The target was a DUF4034 domain-containing protein: MINIGSLTLDKQDGIYASYKDPKVMQPREPSEARQAVDAWLAGDYERARELYSVCVAKAALPGAGLGPNFYLSEWARHEASIGNREAFERLFAKVFASEPDAPFWRLCYARDTWTELKDEVACHDRIGTLEALLASDRWNRTLDLAPRAYAQKIATLKAWLRGEPGGPIWP

The starting antibody Fv, numbered sequentially along its heavy chain (HC) and light chain (LC), was: VH: EVQLVESGGGLVQPGGSLRLSCAASGYTLRIKDMNWVRQAPGKGLEWMGWINTGGGSTIYADSVKGRFTFSLDTSKSTAYLQMNSLRAEDTAVYYCARSAYPLILGYWGQGTLVTVSS VL: DIQMTQSPSSLSASVGDRVTITCKASQNVNIFLAWYQQKPGKAPKALIYSALFLDSGVPYRFSGSGSGTDFTLTISSLQPEDFATYYCQQNFFYKLTFGQGTKVEIK

All structures and binding effects here are model predictions, so experiments might show something different.

## Variant 1: HC K32Y and LC N30F

With HC K32Y and LC N30F, the antibody was predicted to bind far more weakly than the starting design, which remained the reference. HC K32 had formed a salt bridge with target E116, while LC N30 only grazed target I2, I4 and L145. Tyrosine cannot supply that charge pair, a plausible cost, but the complex could not be modelled reliably enough to examine the new contacts.

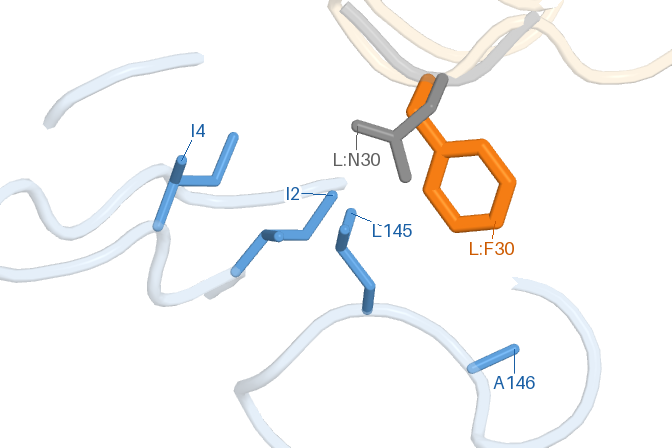
LC N30F is overlaid on the starting pose near target I2, I4 and L145, with the old side chain gray, the new one orange and target residues blue. Dashes in these pictures mark polar contacts in a single prediction; a bond that most other predictions lack is treated as absent in the text.

## Variant 2: HC G56R and LC F53W

HC G56R with LC F53W left computed binding about level, and neither was kept. HC position 56 stayed at the fringe of the interface. The larger LC W53 ring retained target P27 and G65 and hydrogen-bonded to target E29, but left target L7 and L66, so gains and losses may have cancelled.

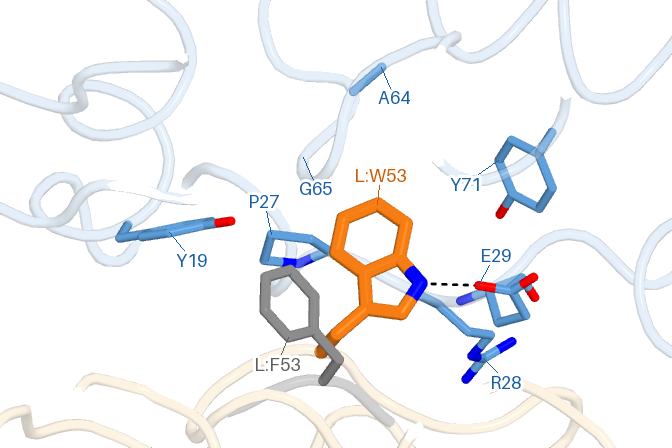
LC F53W is shown beside target P27, E29 and G65.

## Variant 3: HC A100Y and HC P102M

Two CDR-H3 substitutions, HC A100Y and HC P102M, were together predicted to improve binding. The alanine had rested against target R34, whereas the tyrosine also hydrogen-bonded to its backbone and reached target V37. The proline had only brushed target W170, while the methionine lay against target P171. The larger side chains probably filled available space, although neighboring HC Y101 lost some packing. This variant became the reference.

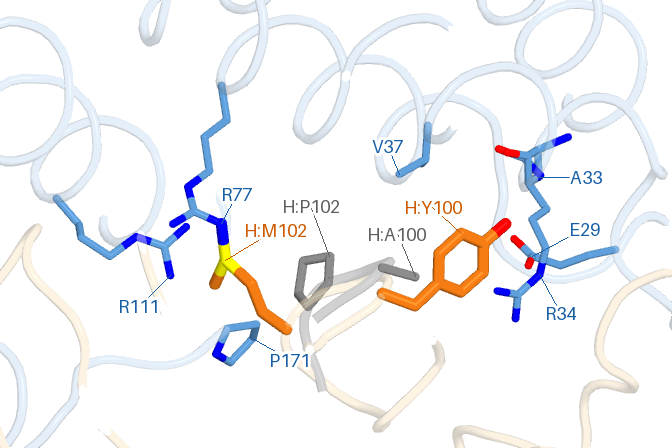
HC A100Y and HC P102M are shown with target R34, V37 and P171.

## Variant 4: HC W50Y and HC G55N

The modelled interaction was essentially unchanged by HC W50Y and HC G55N, so the reference stood. Either aromatic ring at HC 50 met target P168. HC N55 settled against target W160, which the glycine had hardly reached, but the closer contact brought no evident net benefit.

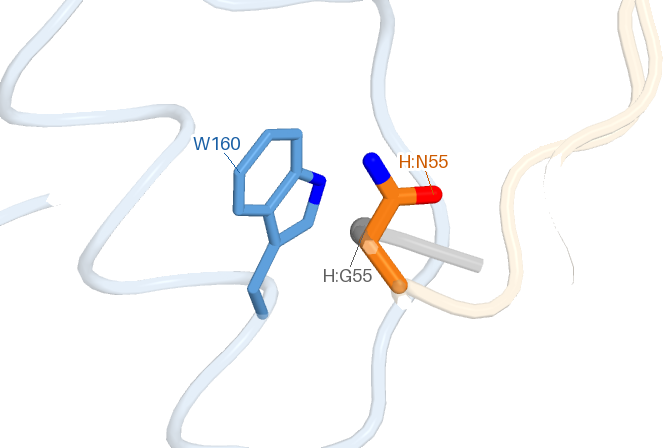
HC G55N is shown next to target W160.

## Variant 5: LC Y49R and LC Y94F

Computed binding went down with LC Y49R and LC Y94F, and both were dropped. The framework residue LC Y49 had hydrogen-bonded to target E29 and packed against target L66. Arginine made a salt bridge with that glutamate but lost the leucine, while LC F94 kept the contact with target P168 and added target G167. A charge pair may have been a poor trade for aromatic packing, though the hydroxyl removed at LC 94 could also have mattered.

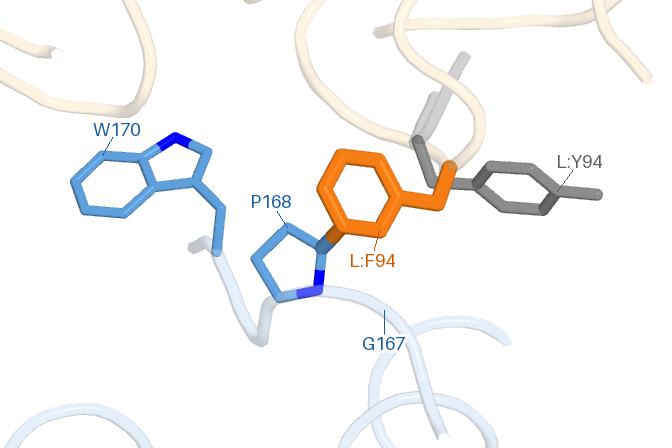
LC Y94F is shown near target G167, P168 and W170.

## Variant 6: HC Y101F and LC N30D

The variant carrying HC Y101F and LC N30D was predicted to bind more tightly and became the reference. Lacking a hydroxyl, HC F101 gave up a hydrogen bond to target E29, but added target V37 and Y71 to its packing against E29, F70 and E74. LC 30 touched target L145 before and after. The contacts suggested that a plain ring better suited this partly hydrophobic pocket, although neither substitution was tested alone.

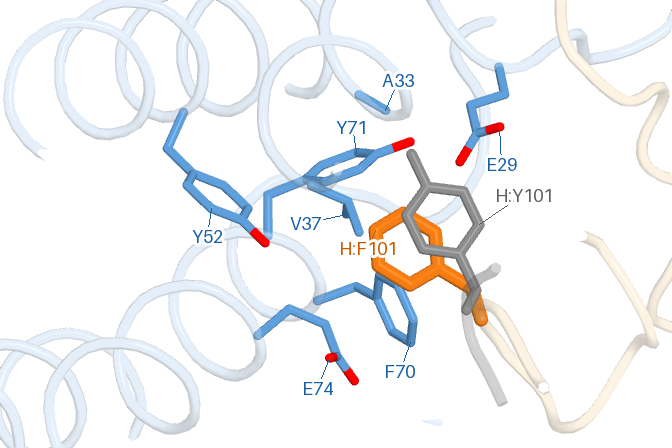
HC Y101F is shown among target E29, V37, F70, Y71 and E74.

## Variant 7: LC Y94D

On its own, LC Y94D made the modelled interaction stronger. The tyrosine, in CDR-L3, had leaned on target G167. Aspartate kept that contact, hydrogen-bonded to the glycine's backbone and formed a salt bridge with target K153. A short acidic side chain apparently matched the nearby lysine better than a ring did, and it was carried into the new reference.

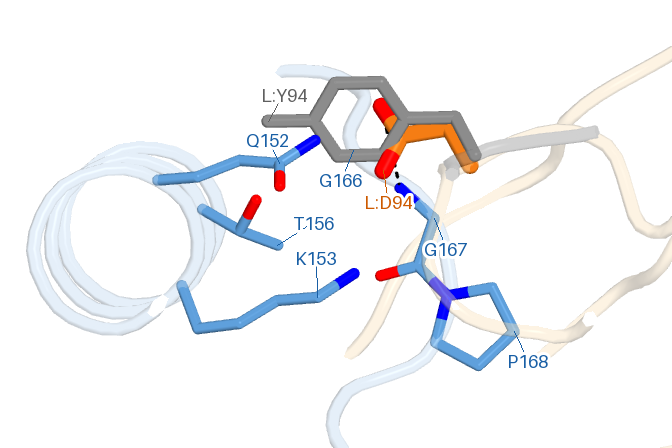
LC Y94D is shown with target K153 and G167.

## Variant 8: HC T28V and LC L54A

Combining HC T28V with LC L54A was predicted to impair binding, and the reference was retained. Valine resembles threonine in shape but has no hydroxyl, so HC 28 lost its hydrogen bond to the backbone of target A42. LC A54 no longer packed against target Q26 and R28. Both positions kept their own backbone hydrogen bonds, which suggested that one or both side chains mattered.

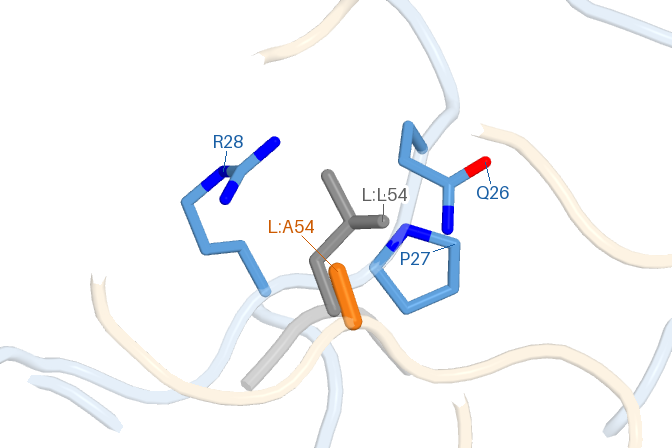
LC L54A is shown alongside target Q26, P27 and R28.

## Variant 9: HC G106E

HC G106E lowered computed binding and was not kept. The glycine had hydrogen-bonded to target R34 through its backbone, and glutamate replaced this with a salt bridge. Meanwhile, HC Y100 lost its hydrogen bond and packing with target E29. Adding a side chain may have disturbed CDR-H3 more than the charge pair could repay.

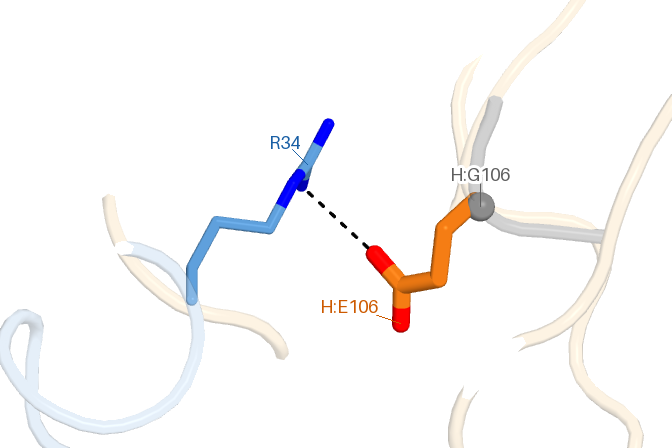
HC G106E is shown beside target R34.

## Variant 10: HC G56A and HC L103R

After HC G56A and HC L103R, the modelled interaction got weaker, leaving the reference in place. HC 56 again made only marginal contact. HC L103 had nestled against target P168, W170 and P171, whereas arginine kept only the prolines. A charged group probably suited this nonpolar patch poorly, though a cost from the alanine could not be excluded.

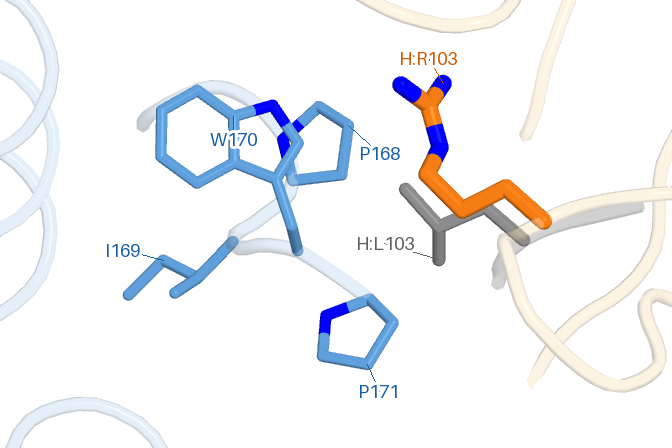
HC L103R is shown with target P168, W170 and P171.

## Variant 11: LC F32M and LC F53E

LC F32M and LC F53E sent computed binding sharply down and were discarded. LC M32 kept target W170 but exchanged target L145 for F104. LC E53 gained a hydrogen bond to the backbone of target L66 but lost target L7 and P27. The antibody also shifted on the target, and the salt bridge between HC K32 and target E116 broke. One or both rings may have helped hold the binding orientation.

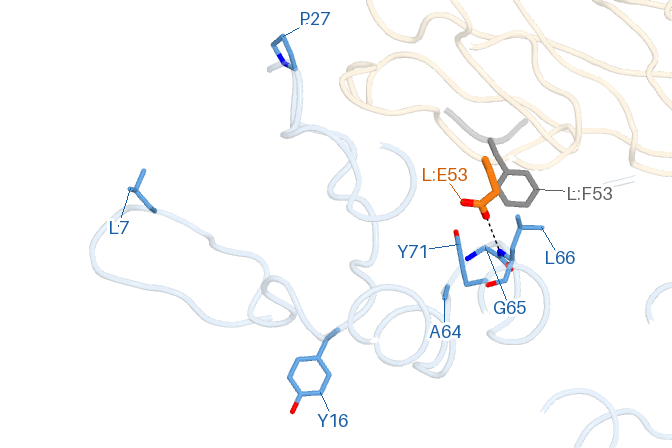
LC F53E is shown among target L7, P27, G65 and L66.

## Variant 12: HC R98K and LC I31T

HC R98K and LC I31T made little difference to predicted binding, and the reference stayed. HC R98 had only skimmed target L41, and lysine found no lasting contact. At LC 31, isoleucine's packing against target I4 and L9 gave way to threonine's against target Y16, perhaps an even exchange.

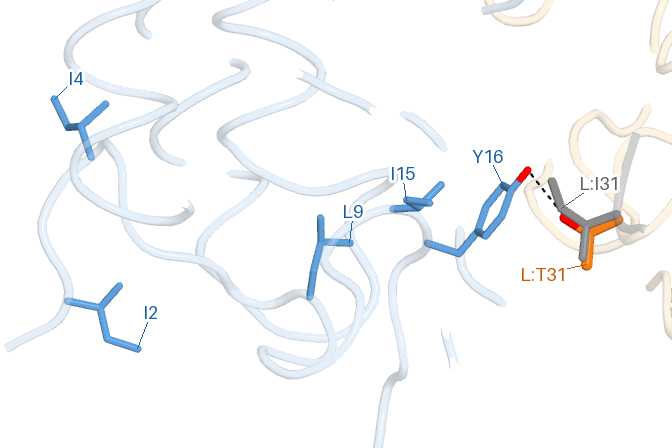
LC I31T is shown near target I4, L9 and Y16.

## Variant 13: HC T28Y and LC L52V

With HC T28Y and LC L52V, computed binding held roughly steady, so neither was adopted. Like valine earlier, HC Y28 lost the hydrogen bond to target A42, but its ring reached target Y45, possibly compensating. LC V52 traded target Y16 and P27 for L9 while keeping its backbone hydrogen bond to target Q26.

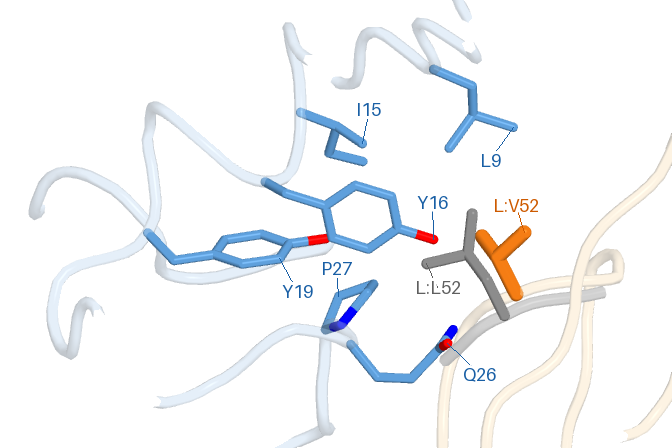
LC L52V is shown with target L9, Y16, Q26 and P27.

## Variant 14: HC L103Q and LC L54V

The antibody with HC L103Q and LC L54V was predicted to bind more weakly and was set aside. HC Q103 kept the leucine's packing partners and added a hydrogen bond to the backbone of target P171, while LC V54 preserved the earlier contacts. These local contacts did not explain the decline, although HC L29 lost a backbone hydrogen bond to target L41 elsewhere.

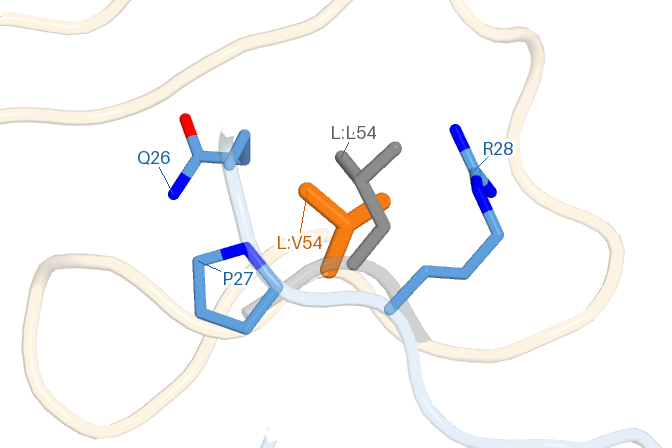
LC L54V is shown beside target Q26, P27 and R28.

## Variant 15: HC L29I and LC D30N

HC L29I, paired with the reversion LC D30N, left the modelled interaction about as strong as before and did not replace the reference. HC I29 kept target W40 and Y45 and packed against target L41 instead of I82. LC 30 met target L145 either way. This hinted, without proving it, that variant 6 owed more to HC Y101F than to LC N30D.

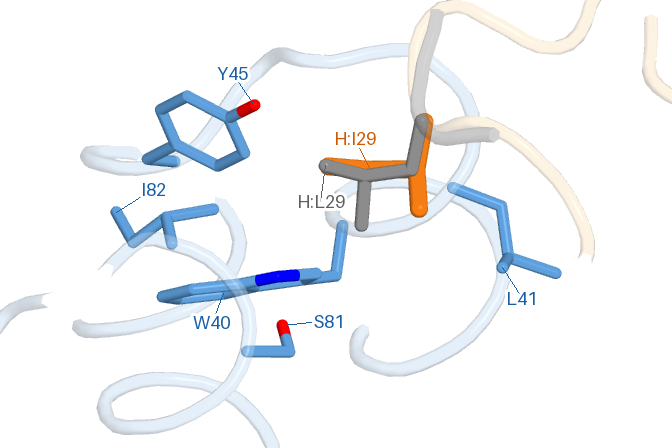
HC L29I is shown among target W40, L41, Y45 and I82.

## The final design

The best design was variant 7, carrying HC A100Y, Y101F and P102M with LC N30D and Y94D. It was predicted to bind far more tightly than the starting antibody, and its interface was modelled with confidence.

Its sequence was: VH: EVQLVESGGGLVQPGGSLRLSCAASGYTLRIKDMNWVRQAPGKGLEWMGWINTGGGSTIYADSVKGRFTFSLDTSKSTAYLQMNSLRAEDTAVYYCARSYFMLILGYWGQGTLVTVSS VL: DIQMTQSPSSLSASVGDRVTITCKASQNVDIFLAWYQQKPGKAPKALIYSALFLDSGVPYRFSGSGSGTDFTLTISSLQPEDFATYYCQQNFFDKLTFGQGTKVEIK

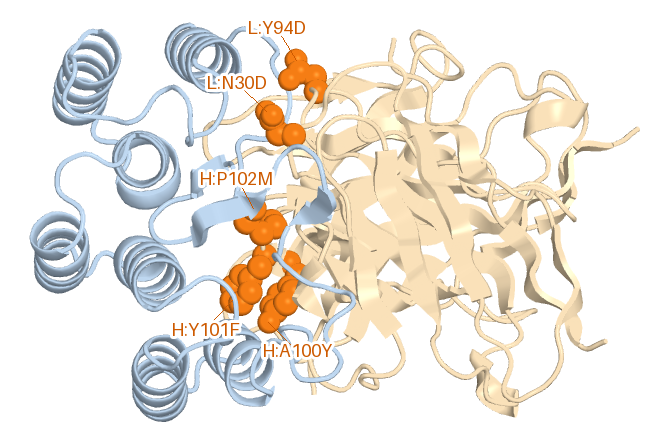
The final complex is shown with the target pale blue, the antibody pale orange and the substituted side chains as orange spheres.

The predictions favored a CDR-H3 rich in aromatic and hydrophobic side chains: HC Y100 against target R34 and V37, HC F101 by target F70 and Y71, and HC M102 and L103 around target P171. The clearest single gain came from aspartate at LC 94, facing target K153.

Around these, the predictions favored keeping a positive charge at HC 32 for target E116, glycine at HC 106, aromatic rings at LC 32, 49 and 53, leucine at LC 54, and threonine or tyrosine at HC 28. Apart from the glycine, these preferences came from paired substitutions and were less certain. The changes to avoid were those that accompanied weaker computed binding: replacing hydrophobic packing at HC 103, LC 49 or LC 53 with polar or charged groups, shortening LC 54, and adding a salt bridge at the expense of established contacts.